Reshaping a nanobody against a bacterial chromo domain protein

The target was a chromo domain-containing protein from Planctomycetaceae, possibly a single domain of it, and the binder was a 121-residue nanobody. Every structure here is a computed model, and every binding outcome is a prediction from those models rather than a measurement.

Target: MENELAMPAKRKKLASGAKVRLKAGSTIPEVPPVNADQWTGVVIEAKGRGDALQYIVEWDEETEQRMPADFIKACEETGLFYKMACLPHQDVEACE

Starting nanobody: QVQLQESGGGLVQPGGSLRLSCAASGRLSDDYMWSWFRQAPGKEREFVAVAFWSAGRDFYADSVQGRFTVSRDDAKNTVYLQMNSLKPEDTAVYYCAIISPDGFRRANAYWGQGTQVTVSA

This is the structural model for those sequences.
Amino acid sequence: MENELAMPAKRKKLASGAKVRLKAGSTIPEVPPVNADQWTGVVIEAKGRGDALQYIVEWDEETEQRMPADFIKACEETGLFYKMACLPHQDVEACE
Amino acid sequence: QVQLQESGGGLVQPGGSLRLSCAASGRLSDDYMWSWFRQAPGKEREFVAVAFWSAGRDFYADSVQGRFTVSRDDAKNTVYLQMNSLKPEDTAVYYCAIISPDGFRRANAYWGQGTQVTVSA
């Protein structure tokens, strides 16, 4: 327990339900680059620890409405669910 | 090497029900995402449902929400799609797909060959 407090980290691990947005310049894993600047959603689950920490994020309706059709098609072609993404913790930030 | 076999399709009247099965051969981790997609004649393949078992989450396309339900039988390595209150617009070939959790960073879905569902009076 003290190891987490002893780490020089500025950011807390986000809890399930935390609202987040995708940082500029970040990509959606496993899908060709798309302009995802300021996509927003909520954390469903956190996986991993330290530098390997990832968040499973469900995009909100506003973000879903802005998704390019090509992005949705690419997700469906690869068997990914376009309303969710698994993102490195470095790529998202808390919002609202 | 995972192979998927869908079954349970058929002809049904509007308002009827069908249950599709998707059995996997080969080893699967508990973390696999199981998905259903469908493709109607002349249309693009579209998402139907996904089960994300490790998070205890199910998601459905708006067009099937409340009518379709996913479930699984771990002993048989099989996922089901229960389809109720079927409509003519549900007519399609239904495909099962799985993707491992590690595949979030590498697109590596395994697909079945499809099973035809026809909803007609």
């Amino acid at each position: 327990m003290e190891n987490e407090l002893a780490m020089p980290a500025k950011r807390k691990k986000l809890a399930s339900g935390a609202k987040v947005r995708l940082k500029a310049g970040s990509t959606i894993p496993e899908v060709p680059p798309v302009n995802a600047d300021q996509w927003t959603g909520v954390v469903i689950e956190a996986k991993g620890r330290g530098d390997a920490l990832q968040y499973i994020v469900e995009w909100d309706e506003e973000t879903e409405q802005r998704m390019p059709a090509d992005f949705i098609k690419a997700c469906e072609e690869t068997g990914l669910f376009y309303k969710m993404a698994c993102l490195p913790h470095q790529d998202v930030e808390a919002c609202e | 090497q995972v192979q998927l076999q869908e079954s349970g399709g058929g002809l049904v009247q509007p308002g009827g029900s069908l249950r599709l099965s998707c059995a996997a051969s080969g080893r699967l981790s508990d973390d696999y995402m199981w998905s259903w997609f469908r493709q109607a004649p002349g249309k693009e393949r579209e998402f139907v449902a996904v089960a994300f078992w490790s998070a205890g989450r199910d998601f459905y396309a708006d067009s099937v929400q409340g009518r379709f339900t996913v479930s699984r039988d771990d002993a048989k390595n099989t996922v089901y799609l229960q389809m109720n209150s079927l409509k003519p617009e549900d007519t399609a070939v239904y495909y099962c797909a799985i993707i491992s959790p590690d595949g979030f960073r590498r697109a590596n879905a395994y697909w079945g060959q499809g099973t035809q569902v026809t909803v007609s009076a």

Residues are numbered sequentially along each chain, not by an antibody scheme. The starting nanobody gathered Phe47, Val50, Phe52 and Phe59 over a hydrophobic patch formed by the target's Ile56, Phe81 and Met84. Its Glu44 and Arg57 made salt bridges to the target's Lys73 and Glu58, while CDR3 reached Glu30, Leu80 and Cys86 on the target. Each variant was built on the best design so far, called the template, and compared with it.

1. F104M left predicted binding unchanged. In CDR3, phenylalanine had rested against the target's Cys86, and methionine touched both Cys86 and Ala85. Elsewhere, the binder's Arg57 lost contact with the target's Ile44. The starting design remained the template.

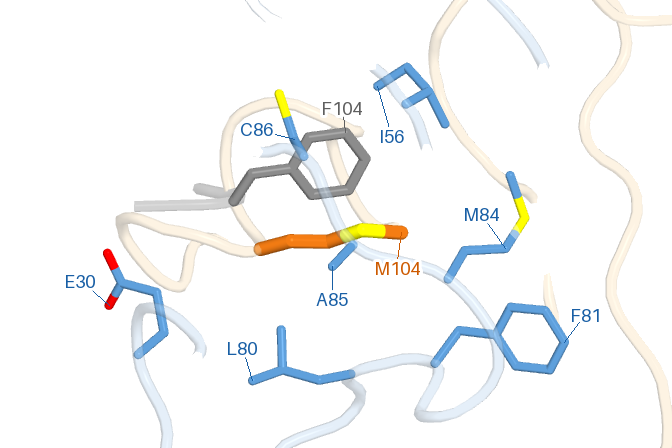
F104M near the target's Ala85 and Cys86, with the old side chain in gray, the new one in orange and target residues in blue. Dashes in these pictures mark polar contacts in a single prediction; only those that persist from model to model count as bonds in the text.

2. S35H was predicted to be harmful and was dropped. This CDR1 serine had no steady contact with the target, yet with histidine the nanobody could not be placed reliably. Lost contacts do not explain that, though the larger ring may have crowded neighboring binder residues.

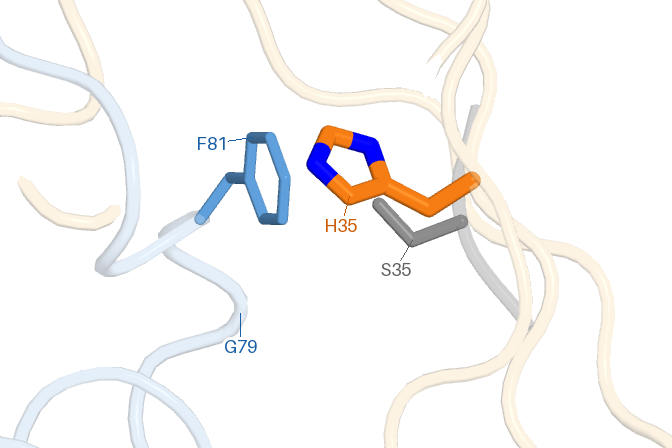
S35H with the target's Gly79 and Phe81.

3. With D102W, predicted binding was greatly improved. Aspartate at this CDR3 position had made no lasting contact. The pose shifted, and tryptophan settled among the target's Pro29, Pro32, Val34, Trp39, Trp59, Phe71, Cys75 and Ala85. It hydrogen-bonded to the backbone of Pro32, while its own main chain paired with that of the target's Phe81, Met84 and Cys86. Such a hydrophobic pocket would be costly for a charged carboxylate to enter, which probably explains the gain. This variant became the template.

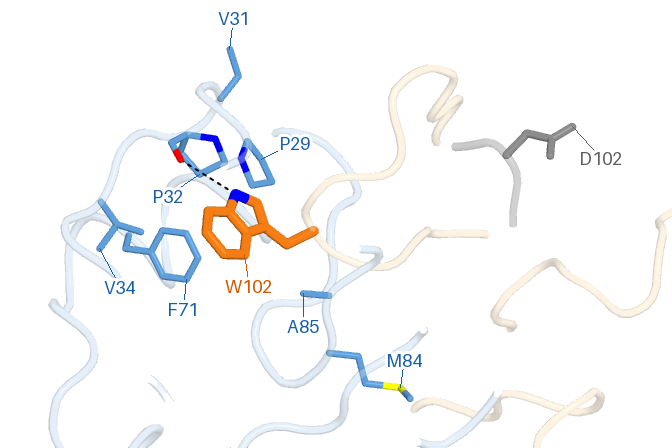
D102W among the target's Pro29, Pro32, Val34 and Phe71, with the old binder laid onto the new pose.

4. P101I came out behind in the prediction. Proline had lain against the target's Met84 and Ala85, and isoleucine added Ile56 and Cys86. The binder's Trp53 gained a hydrogen bond to the target's Glu45, but its Asp31 lost a salt bridge to Lys47. Proline's rigid ring may have held CDR3 in a useful shape, and it stayed.

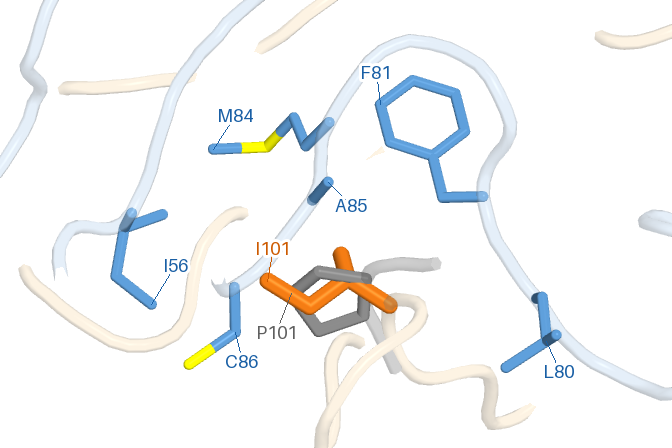
P101I beside the target's Ile56, Met84, Ala85 and Cys86.

5. I99M/S100P was predicted to bind worse and was set aside. In CDR3, Ile99 had touched the target's Gly79 and Phe81, and Ser100 had formed main-chain hydrogen bonds with the same residues. The pose moved, Met99 met Leu80 instead, and Pro100 held no steady contact. Proline has no backbone NH to donate, which makes it a plausible culprit, but the two changes were not separated.

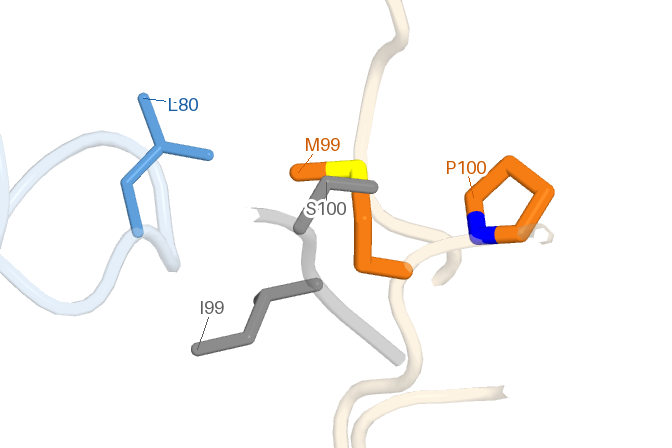
I99M/S100P near the target's Leu80, with the old binder laid onto the new pose.

6. R106P was harmless in the prediction, but brought no gain and was not kept. Arg106 had made a backbone hydrogen bond to the target's Glu30 in the starting design. In the template it no longer engaged the target, and neither did proline, so there was apparently little to lose at this part of CDR3.

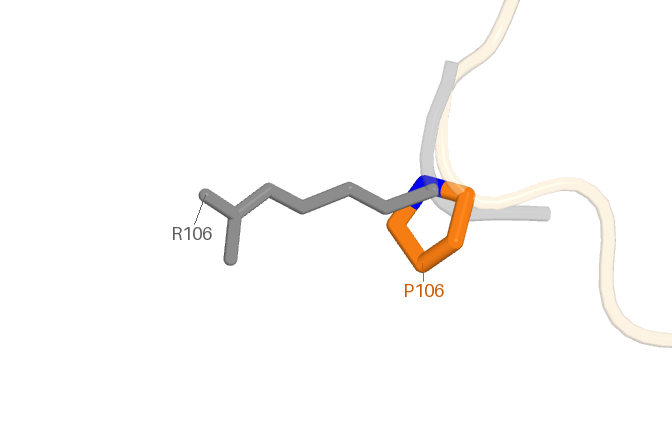
R106P, with no target residue close enough to be drawn.

7. P101T/W102K scored far below the template and was discarded. Pro101 had leaned on the target's Met84 and Ala85, and Trp102 had occupied the pocket, but the variant found no dependable binding position. Burying a charged lysine among hydrophobic side chains is likely to be expensive, although losing the proline may also have contributed.

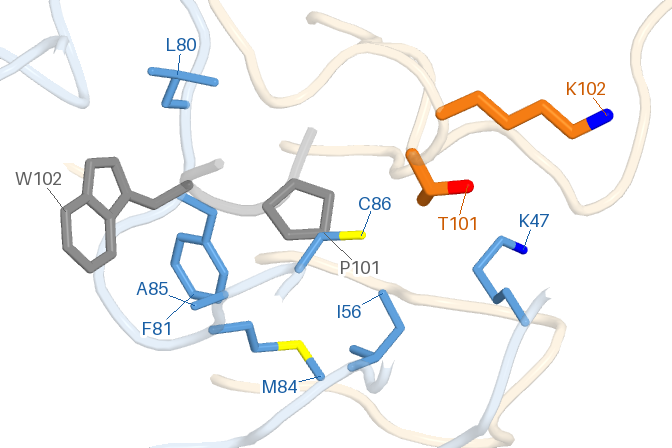
P101T/W102K near the target's Phe81, Met84, Ala85 and Cys86, with the variant laid onto the earlier design's pose.

8. A55L reduced predicted binding. The CDR2 alanine had only grazed the target's Ile44 and Glu45, whereas leucine pressed against both. Meanwhile, the binder's Trp102 lost its hydrogen bond to the backbone of the target's Pro32. Extra bulk at this edge may have nudged the whole nanobody, so alanine was retained.

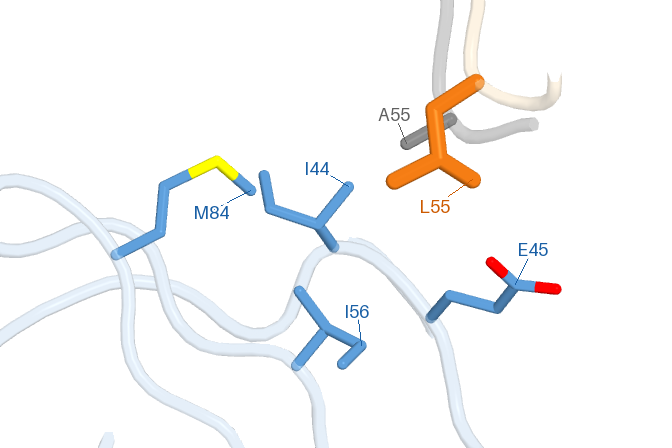
A55L next to the target's Ile44 and Glu45.

9. W102L/A107L was predicted to bind better and became the template. Leu102 kept the contacts with the target's Phe71 and Ala85 and the main-chain bonds to Met84 and Cys86. It gave up tryptophan's reach to Pro29, Pro32, Val34, Trp39, Trp59 and Cys75, nestling instead against Ile28, Val31, Leu80, Phe81, Tyr82 and Met84. Ala107 had just brushed the target's Leu80, and Leu107 made no steady contact. The contacts pointed to a better fit at 102, but this variant alone could not assign the credit.

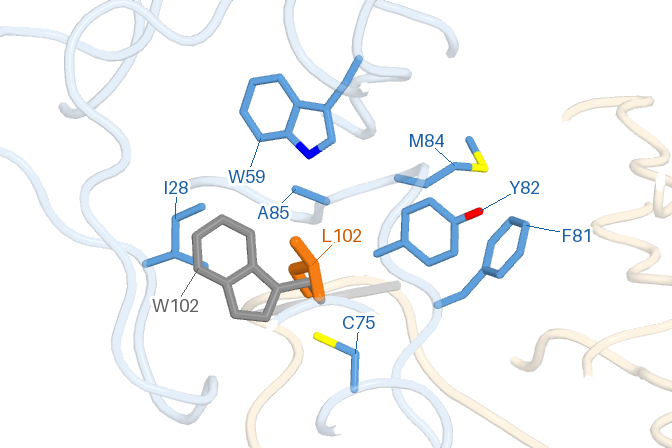
W102L among the target's Ile28, Phe81, Tyr82, Met84 and Ala85.

10. Predicted binding fell with L102W/F104M, and the template stood. Tryptophan again reached toward the target's Pro29, Pro32, Val34, Trp39 and Trp59 and made additional hydrogen bonds, but it gave up leucine's packing against Ile28, Leu80, Phe81, Tyr82 and Met84. Met104 touched the target's Cys86, as phenylalanine had, so the main difference in contacts lay in the pocket.

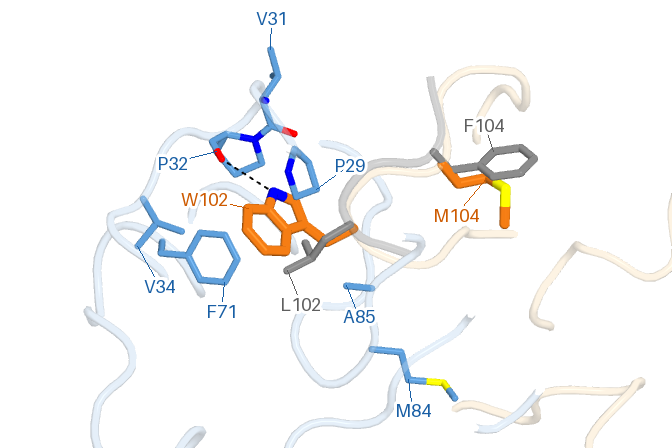
L102W/F104M with the target's Pro29, Val31, Pro32, Val34 and Phe71.

11. F104M on its own made no appreciable difference to predicted binding. Either side chain lay against the target's Cys86, and phenylalanine stayed. This implicated tryptophan in the previous variant's decline: with Leu107 present in both designs, leucine appeared to suit the pocket better.

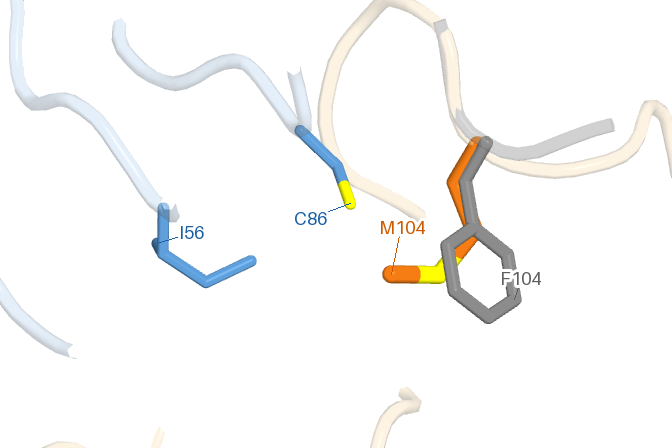
F104M near the target's Ile56 and Cys86.

12. R57Y/G103W finished about level with the template in the prediction and was not adopted. In CDR2, Tyr57 replaced arginine's salt bridge to the target's Glu58 with a hydrogen bond, and also touched Phe81 and Met84. In CDR3, Gly103 had only skimmed the target, whereas Trp103 reached its Leu22, Ile28, Ala36, Trp39, Ala85 and Leu87 and hydrogen-bonded to Ser26. However, the binder's Phe59 lost the target's Glu58 and Met84, and its Phe37 lost Glu76. Gains and losses may have canceled.

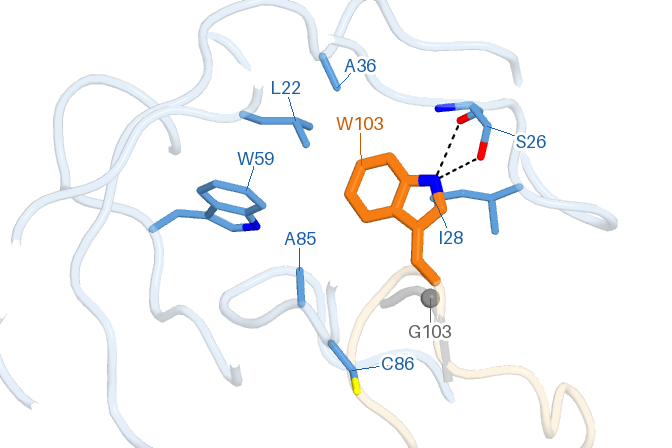
G103W among the target's Leu22, Ser26, Ile28, Ala36 and Ala85.

13. S100N left predicted binding where it was, so serine remained. Asparagine made the same main-chain hydrogen bonds to the target's Gly79 and Phe81. This position seemed to work through its backbone, which asparagine, unlike the earlier proline, preserved.

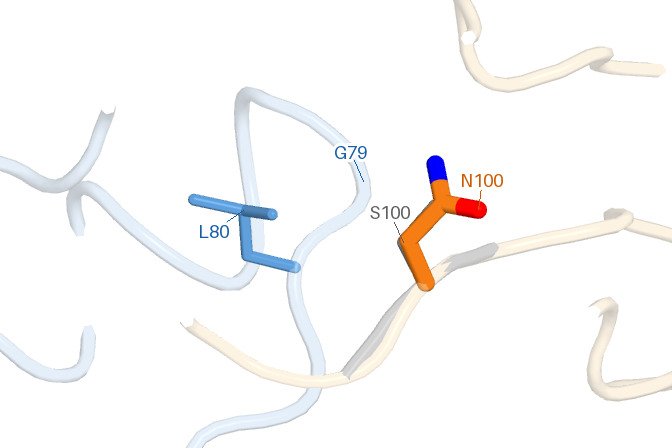
S100N beside the target's Gly79 and Leu80.

14. L102Y was predicted to be very harmful and was rejected. Leucine's hydrophobic contacts and main-chain bonds all disappeared, leaving tyrosine in glancing contact with the target's Cys86. Size alone is an unlikely explanation, since the larger tryptophan had entered the pocket. Tyrosine's shape may have fitted poorly, or its hydroxyl may have lacked a partner inside.

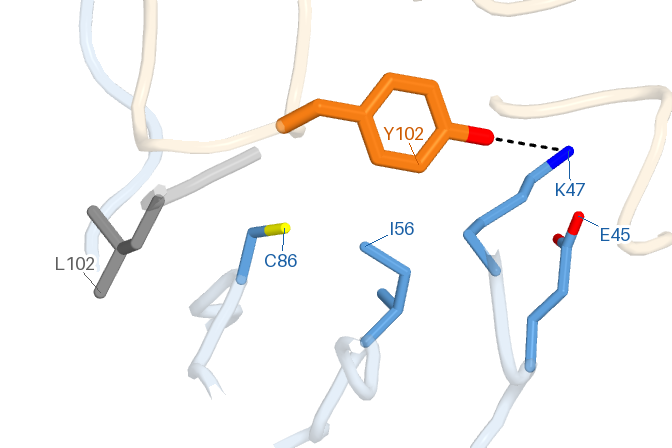
L102Y with the target's Glu45, Lys47, Ile56 and Cys86, with the old binder laid onto the new pose.

15. P101I/F104M scored below the template in predicted binding and was not carried forward. Ile101 again added the target's Ile56 and Cys86 to proline's contacts, and Met104 reached Lys47 as well as Cys86. But the binder's Leu102 lost touch with the target's Val31 and Phe81, and its Met33 lost Met84. Since F104M alone had been neutral, replacing proline was the likely cause, perhaps by unsettling its neighbor in the pocket.

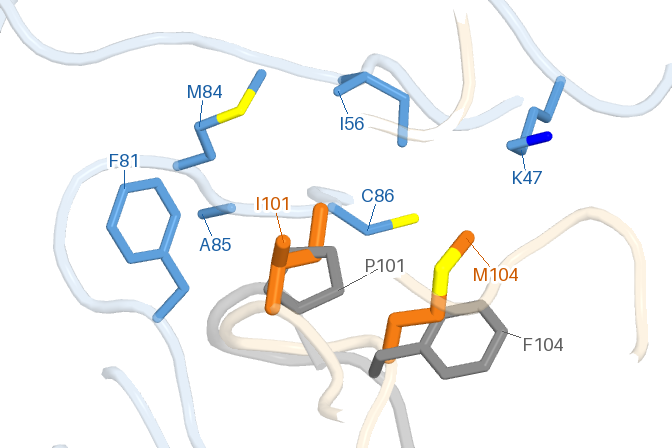
P101I/F104M near the target's Lys47, Ile56, Met84 and Cys86.

16. A55L/L102W was predicted to bind worse and was not kept. Ala55 had made a backbone hydrogen bond to the target's Glu45, which gave way to Leu55 leaning on Ile44 and Glu45. Trp102 reached the target's Val34, Trp39 and Trp59 but surrendered leucine's packing against Leu80, Phe81, Tyr82 and Met84. Both changes had looked unfavorable before, and their shares here could not be separated.

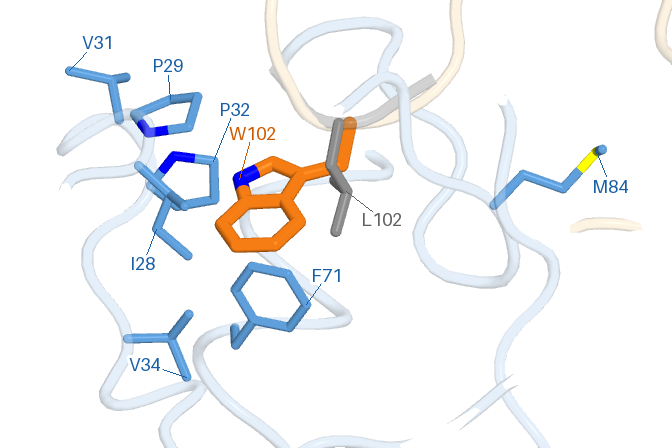
L102W among the target's Ile28, Val31, Val34, Phe71 and Met84.

The best design overall was variant 9, which differed from the start by D102L/A107L. It was predicted to bind far better than the starting nanobody, with moderate confidence in the modeled interface.

Final nanobody: QVQLQESGGGLVQPGGSLRLSCAASGRLSDDYMWSWFRQAPGKEREFVAVAFWSAGRDFYADSVQGRFTVSRDDAKNTVYLQMNSLKPEDTAVYYCAIISPLGFRRLNAYWGQGTQVTVSA

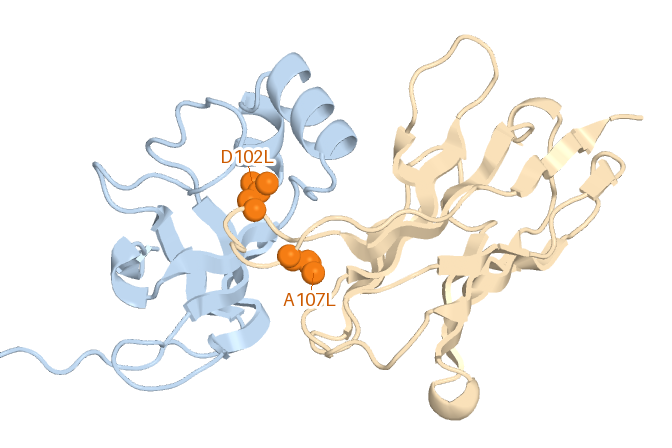
The whole final complex, with the target in pale blue, the binder in pale orange and the side chains that differ from the start as orange spheres.

For this target, the predictions favor above all a hydrophobic side chain at binder position 102, in the pocket lined by the target's Ile28, Val31, Phe71, Leu80 to Tyr82, Met84 and Ala85. Leucine did best, and tryptophan also served. Around it, they favor proline at 101 and a residue at 100, such as serine or asparagine, whose backbone can pair with the target's Gly79 and Phe81. Either phenylalanine or methionine suited position 104, and the value of Leu107 was never isolated.

The rest of the modeled interface rested on the binder's hydrophobic Met33, Phe47, Val50, Phe52, Phe59 and Ile99, which covered the target's Ile56, Phe81 and Met84. At the rim, the binder's Asp31, Glu44, Arg57 and Arg105 formed salt bridges with the target's Lys47, Lys73, Glu58 and Glu30, respectively, though none was tested by a single change.

The predictions argue against tyrosine or a charged residue at 102, isoleucine at 101, leucine at 55, histidine at 35 and probably proline at 100. They favor keeping CDR3 well seated in the pocket over adding bulk around it, since extra contacts repeatedly came with losses elsewhere.